Mutating a minibinder against a GST N-terminal domain-containing protein

Our target was a GST N-terminal domain-containing protein, or possibly one domain of it: MFVKALRVGLGQLIIFIDFITRPRKQQRPVAAQTQVEQAAKGLTLYQFHACPFCVKTRRTLRRLNVPVALRDAKNNEQDRQTLLEQGGKIKVPCLRIEENGQTTWMYESKVIIEYLDKRFAAA

We started from this 68-residue minibinder: GNQDDDDEESEDELWEKLIEKVVKAAKKAKSIKDALKAARKIIDEEGIEDDLITMYLYALVLIVMLNN

The two are predicted to dock like this:
């Protein structure tokens, strides 16, 4: 009971700090942003809302202005089952990448952030 | 890095482990100063270099100590 309350309270603190310190979105010409939004349709982030490694990843997506779909692998049974069955393991953050008829499941916040920066920072 | 990733601790599992270790250490500590020192040691042992994650764990120490 006490430890569970601490986890919930800490999670709320993390979410609150993230909200008030949200990074500014990168601005692009309309045509460039449209291409980014099209690319984002193939990307899905499986994550836990209050996990700080997932928070770091979501902050990167906001900064780069890449509207990737979010899935709740902690509280949504379908999303958790999809991650397990298709990704192979319930570990977050995990970026699902669907391109050219191929699907890649990318784990680890550092790897995901590097991929996003490489792909979208200069876009 | 595709070599038996199933043996590696995921970042969500690491976060839960950090919380558990820090709470346990804070409950045993005789003072806030001792609790923060113990938390610093746990953070270093687990290889955490992120300042925000460190700050969240220090906040956790303070919450535990004030509720005891």
């Amino acid at each position: 009971m006490f430890v569970k309350a601490l986890r919930v309270g800490l999670g709320q603190l993390i979410i609150f700090i993230d909200f008030i310190t949200r990074p500014r979105k990168q601005q692009r010409p309309v045509a460039a942003q449209t291409q980014v939004e099209q690319a984002a349709k193939g990307l899905t982030l499986y994550q836990f809302h209050a996990c700080p490694f997932c928070v770091k990843t979501r902050r990167t997506l906001r900064r780069l202005n890449v509207p990737v779909a979010l899935r709740d692998a902690k509280n949504n049974e379908q999303d958790r089952q999809t991650l397990l069955e298709q990704g192979g393991k319930i570990k977050v953050p995990c970026l699902r990448i669907e391109e050219n008829g191929q699907t890649t499941w990318m784990y680890e916040s550092k790897v995901i952030i590097e991929y996003l920066d490489k792909r979208f920072a200069a876009a | 890095g595709n070599q038996d990733d199933d043996d590696e601790e995921s970042e969500d599992e690491l976060w839960e482990k950090l919380i558990e270790k820090v709470v346990k250490a804070a409950k045993k500590a005789k003072s806030i100063k001792d609790a923060l020192k113990a938390a610093r040691k746990i953070i270093d042992e687990e290889g955490i270099e992120d300042d925000l994650i460190t700050m969240y764990l220090y906040a956790l120490v303070l919450i535990v100590m004030l509720n005891n």

The site had a hydrophobic helical stretch, including Leu6, Leu10, Ile14 and Ile17, and a patch around Pro52 and Phe53, along with polar residues such as Arg7, Lys56, Lys91 and Ser109. The binder met it mainly through its first and third helices. Every structure and outcome here was predicted by computer, and nothing was measured at the bench.

We began with D50N. The binder's loop residue Asp50 lay against the target's Lys56 and formed a salt bridge with it. We introduced the mutation, and what we got was a steep decline in predicted binding. No reliable pose emerged. Asparagine keeps the size but drops the charge, so the salt bridge probably mattered.

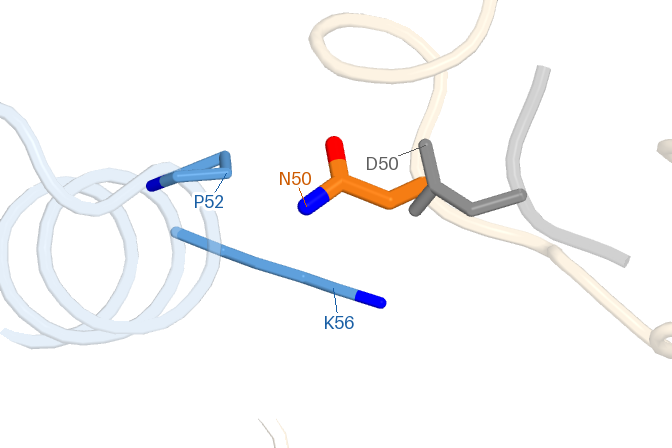
D50N near the target's Pro52 and Lys56, with the old side chain gray, the new one orange and target residues blue. Here and below, any dashes link polar atoms that lie close in one sampled model; the description keeps to bonds found in a majority of the models.

The next mutant combined E9D, I19V, D50V and I53M. The binder's Glu9 had no steady partner, while Ile19 touched the target's Arg7 and Leu10, Asp50 its Lys56, and Ile53 its Pro52 and Phe53. What we saw was far looser predicted binding, with no trustworthy pose. Losing the salt bridge again may have contributed, but the four effects could not be separated.

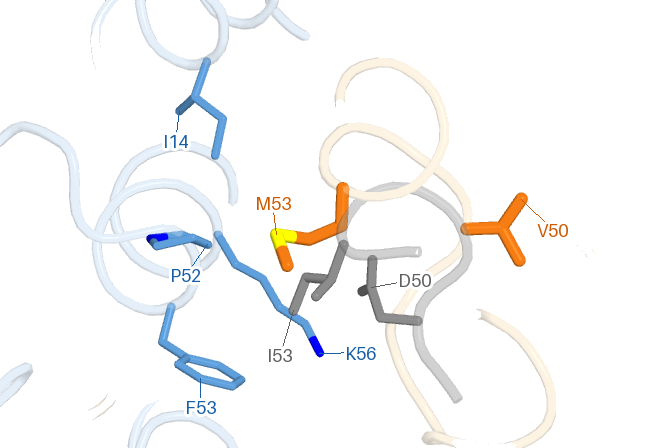
I53M and D50V with the target's Ile14, Pro52, Phe53 and Lys56.

Then came E9K, E11Y and L14Y. The binder's Glu9 was free, its Glu11 and Leu14 both touched the target's Phe53, and Glu11 also met the target's Glu108 and hydrogen-bonded to Ser109. Applied together, these yielded a much looser predicted binder. Its placement was uncertain. Perhaps two bulky rings did not fit, or the hydrogen bonds were missed.

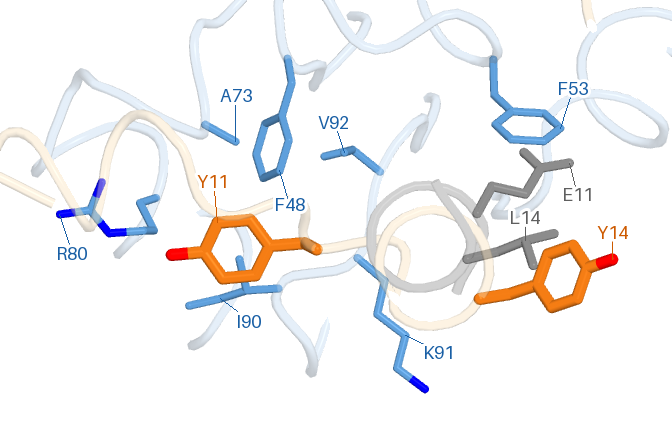
E11Y and L14Y, laid onto the earlier pose, near the target's Phe48, Phe53, Lys91 and Val92.

W15M replaced a first-helix tryptophan that lay across the target's Leu10, Ile14 and Pro52. Against the working design, still our starting sequence, this mutant lost heavily on predicted affinity. It found no convincing pose, suggesting that a thin, flexible chain could not replace a broad ring spanning both hydrophobic patches.

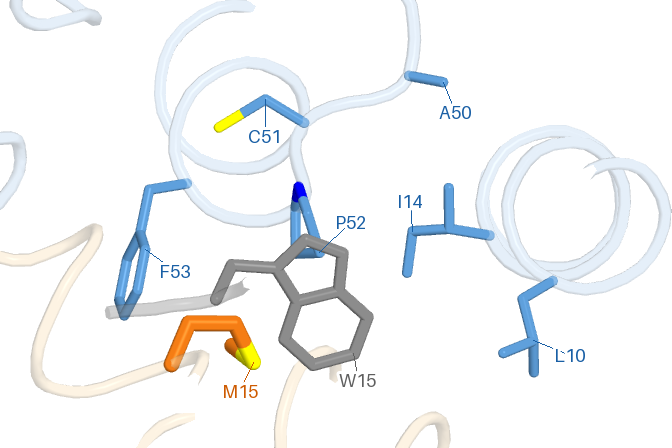
W15M among the target's Leu10, Ile14, Pro52 and Phe53.

Y56V shrank a third-helix tyrosine that touched the target's Ile14, Ile17 and Pro52. The computed verdict: probable impairment. Valine kept only Ile14. The binder's Leu52 picked up Ile17, but its Trp15 and Val23 lost the target's Leu10 and Leu6, respectively, and the Asp50 salt bridge broke. The ring seemed to help seat the whole binder.

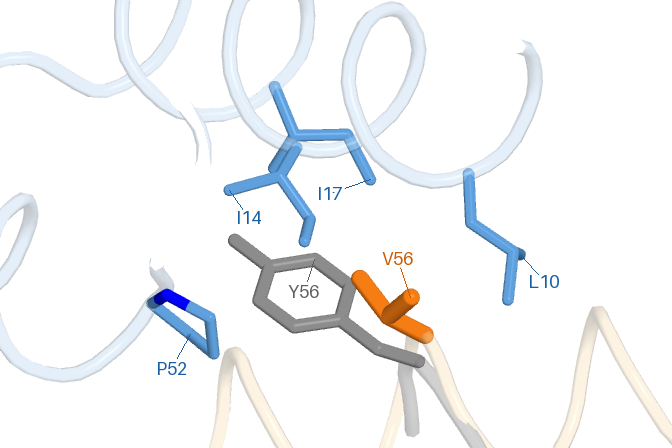
Y56V with the target's Leu10, Ile14, Ile17 and Pro52.

A59L enlarged a third-helix alanine that only grazed the target's Leu13. We introduced it and got an improvement in predicted binding. The leucine now rested against Leu13, presumably burying greasy surface that a methyl group could hardly reach. This became the working design.

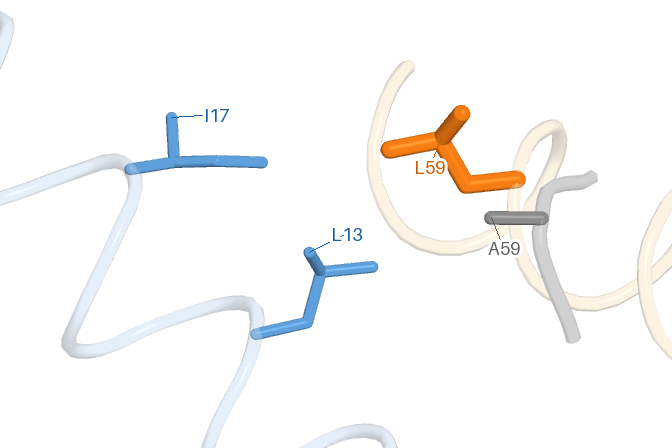
A59L beside the target's Leu13 and Ile17.

W15L returned to the binder's tryptophan, which now touched the target's Phe53 as well as Leu10, Ile14 and Pro52. Here we saw much looser modelled binding, without a dependable pose. Taken with the methionine mutant, this suggested that hydrophobicity alone was not enough.

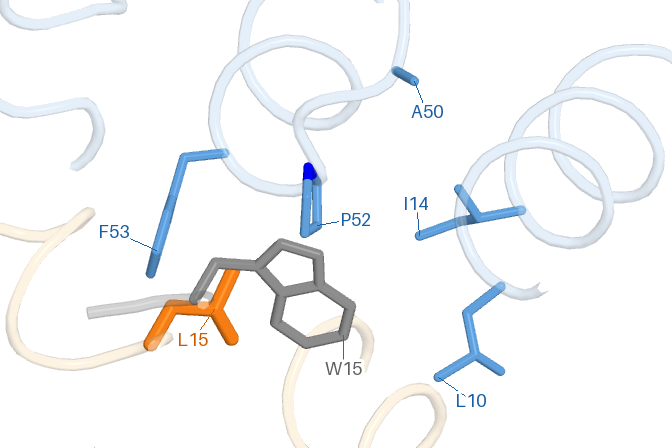
W15L among the target's Leu10, Ile14, Pro52 and Phe53.

I63M changed a third-helix isoleucine that just brushed the target's Leu6 and Leu13. Applied to the working design, it yielded a tighter predicted binder, and we kept it. Methionine settled against the target's Leu6, Gly9 and Leu10. Its longer, unbranched chain probably reached into the space that glycine leaves on a helix.

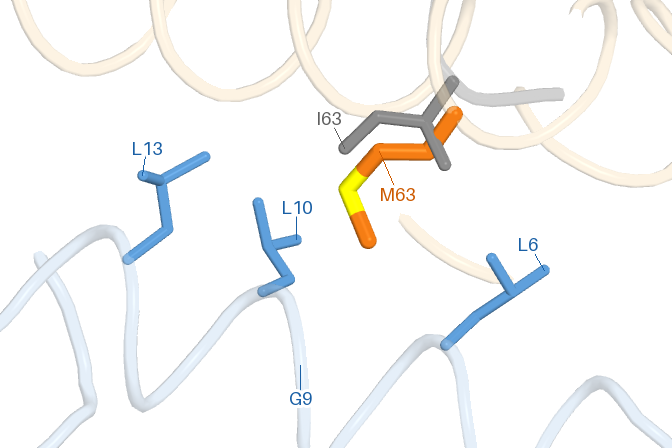
I63M with the target's Leu6, Gly9, Leu10 and Leu13.

Next were E11D, D12H and D51E. The binder's Glu11 met the target's Phe53, Glu108 and Ser109, and Asp12 touched its Phe48 and Val92, hydrogen-bonding to the latter's backbone. The binder's Asp51 had no lasting contact. Against the working design, this mutant won on predicted affinity and replaced it. Asp11 kept the Ser109 hydrogen bonds and added the target's Pro93, His12 lost the backbone bond but added the target's Cys51, and Glu51 stayed free. A snugger fit was plausible, though no single mutation could take the credit.

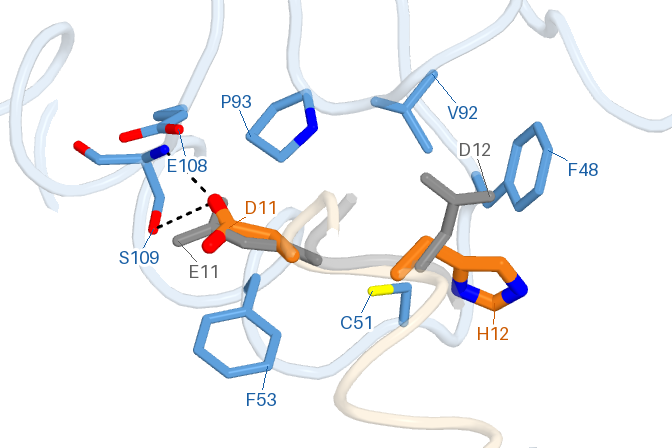
E11D and D12H with the target's Phe48, Cys51, Phe53, Val92, Pro93, Glu108 and Ser109.

D5Y altered a binder loop aspartate that had initially paired with the target's Lys89 but no longer held a partner. The prediction: probably a wash. Tyrosine found no steady contact either, which likely explained the tie, and we retained Asp5.

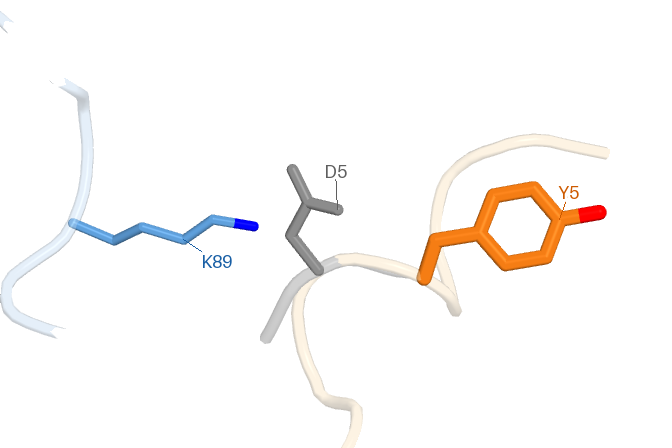
D5Y with the target's Lys89.

Then we had Q3G, S10G, E20D and L52Q. The binder's Gln3 and Glu20 lacked stable contacts, while its Ser10 and Leu52 touched the target's Lys91 and Arg59, respectively. Introducing these gave us an improvement in computed binding, and all four were carried forward. Gly10 and Gln52 only skimmed the target, but the binder's Asp20 and Glu13 gained salt bridges to the target's Arg7 and Lys91. Those pairs may have outweighed the lost packing, though no mutation was tested alone.

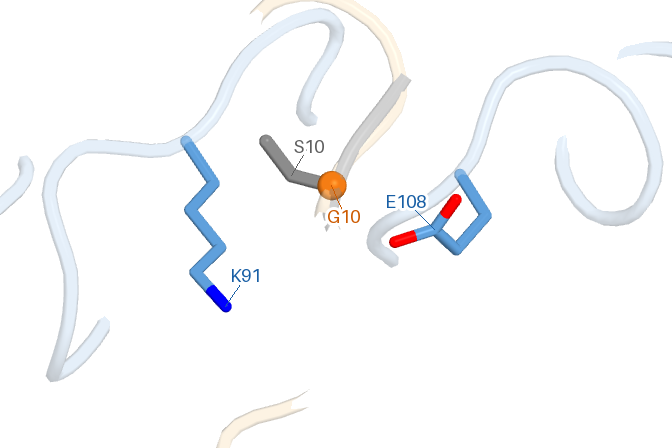
S10G near the target's Lys91 and Glu108.

Another mutant carried E8A, E13I, W15L and E16S. The binder's Glu8 and Glu13 engaged the target's Lys91, Glu16 paired with its Arg7, and Trp15 spanned its hydrophobic patches. What we saw was far looser predicted binding, with no credible pose. W15L had been damaging alone and might have sufficed, although two salt-bridging acids went too.

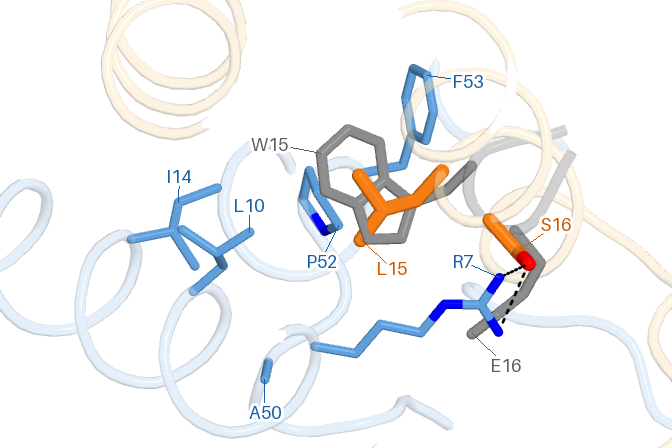
W15L and E16S with the target's Arg7, Leu10, Ile14, Pro52 and Phe53.

G10R, D20Y, Y56I and M63F followed. The binder's Gly10 grazed the target's Lys91 and Glu108, and Asp20 paired with its Arg7. The binder's Tyr56 covered the target's Ile14, Ile17 and Pro52, and Met63 its Leu6, Gly9 and Leu10. Together these yielded a much looser predicted binder that could not be placed reliably. A smaller branched residue at position 56 echoed Y56V, but any of the four could have contributed.

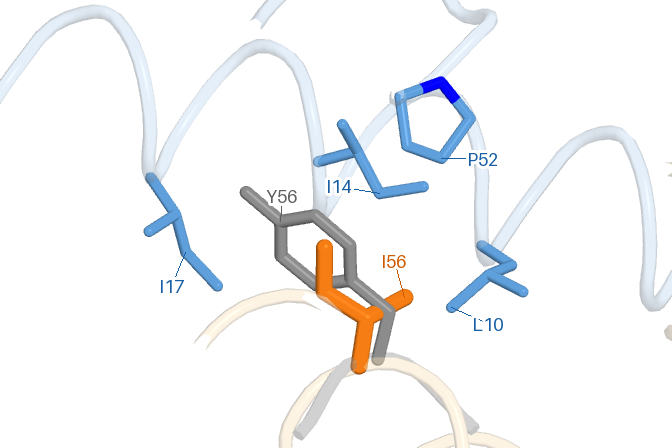
Y56I, laid onto the earlier pose, with the target's Leu10, Ile14, Ile17 and Pro52.

D11S shortened the binder aspartate that touched the target's Phe53, Pro93 and like-charged Glu108 and hydrogen-bonded to Ser109. Against the working design, it lost on predicted affinity. Serine made only glancing contacts. The binder's Glu9 and Gly10 gained hydrogen bonds to the target's Glu108 and Ser109, but its Glu8 and Ile53 lost their holds on the target's Lys91 and Pro52. Aspartate's fit apparently mattered more than relieving the repulsion.

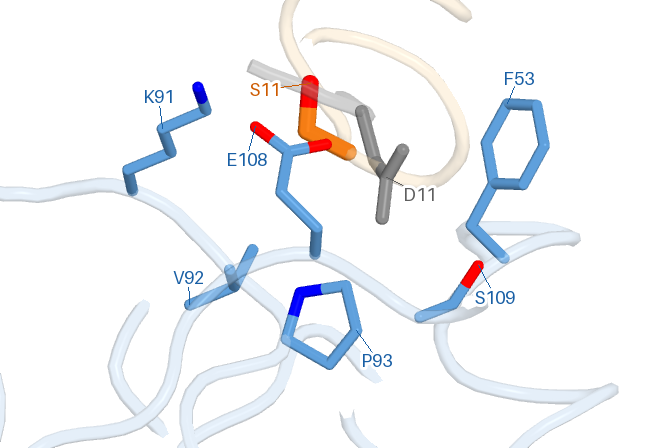
D11S near the target's Phe53, Pro93, Glu108 and Ser109.

L60H replaced a third-helix leucine resting on the target's Leu10. The computed verdict: probable impairment, and a large one. Histidine still touched Leu10, but the binder's Trp15, Lys27 and Met63 lost the target's Leu10, Phe2 and Gly9, respectively. A polar ring probably unsettled the packing along this greasy helix.

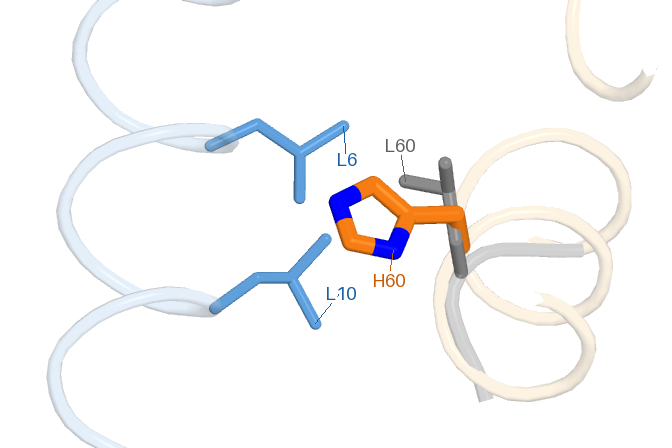
L60H beside the target's Leu6 and Leu10.

We also tried E8G, E16R and V64A. The binder's Glu8 had a backbone hydrogen bond with the target's Lys91, Glu16 paired with its Arg7, and Val64 brushed its Leu6. We introduced them and got a decline in predicted binding. Gly8 and Ala64 scarcely touched the target, and Arg16 had no steady partner. The binder's Val23 regained the target's Leu6, but its Glu13 salt bridge went, as did some packing by its Asp11 and Ile53. Placing a positive charge near Arg7 was a plausible cause, though it was not isolated.

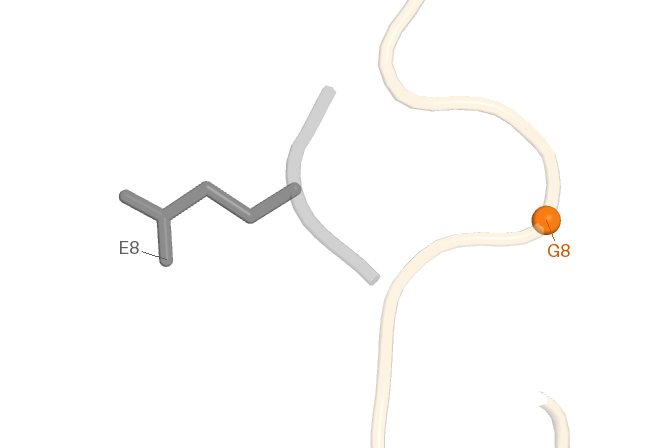
E8G, with the old binder laid onto the new pose and no target residue near enough to draw.

The best design therefore carried Q3G, S10G, E11D, D12H, E20D, D51E, L52Q, A59L and I63M. It had a confidently modelled interface and was predicted to bind far better than the start: GNGDDDDEEGDHELWEKLIDKVVKAAKKAKSIKDALKAARKIIDEEGIEDEQITMYLYLLVLMVMLNN

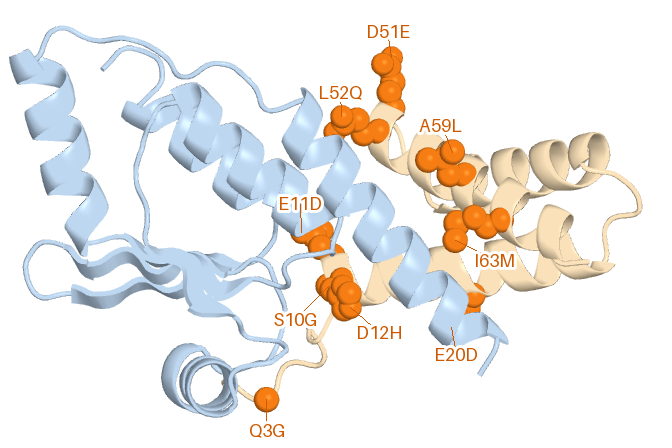
The final complex, with the target pale blue, the binder pale orange and side chains that differ from the start as orange spheres.

So what did this target want? The predictions favored a hydrophobic center on the binder, with large aromatics at Trp15 and Tyr56, nonpolar Leu60 and a long, flexible Met63. Leucine also beat alanine at position 59, although its contact was not a steady feature of the final complex.

Around that center, they favored binder acids: Asp50 facing the target's Lys56, and Asp11 bonding to its Ser109. Grouped mutations gave less direct support for the binder's Glu13 facing the target's Lys91, Glu16 and Asp20 facing its Arg7, and His12 against its Phe48, Cys51 and Val92. In the binder, the predictions argued against shrinking either central aromatic, putting a polar ring at position 60, or removing the acids at positions 11 and 50.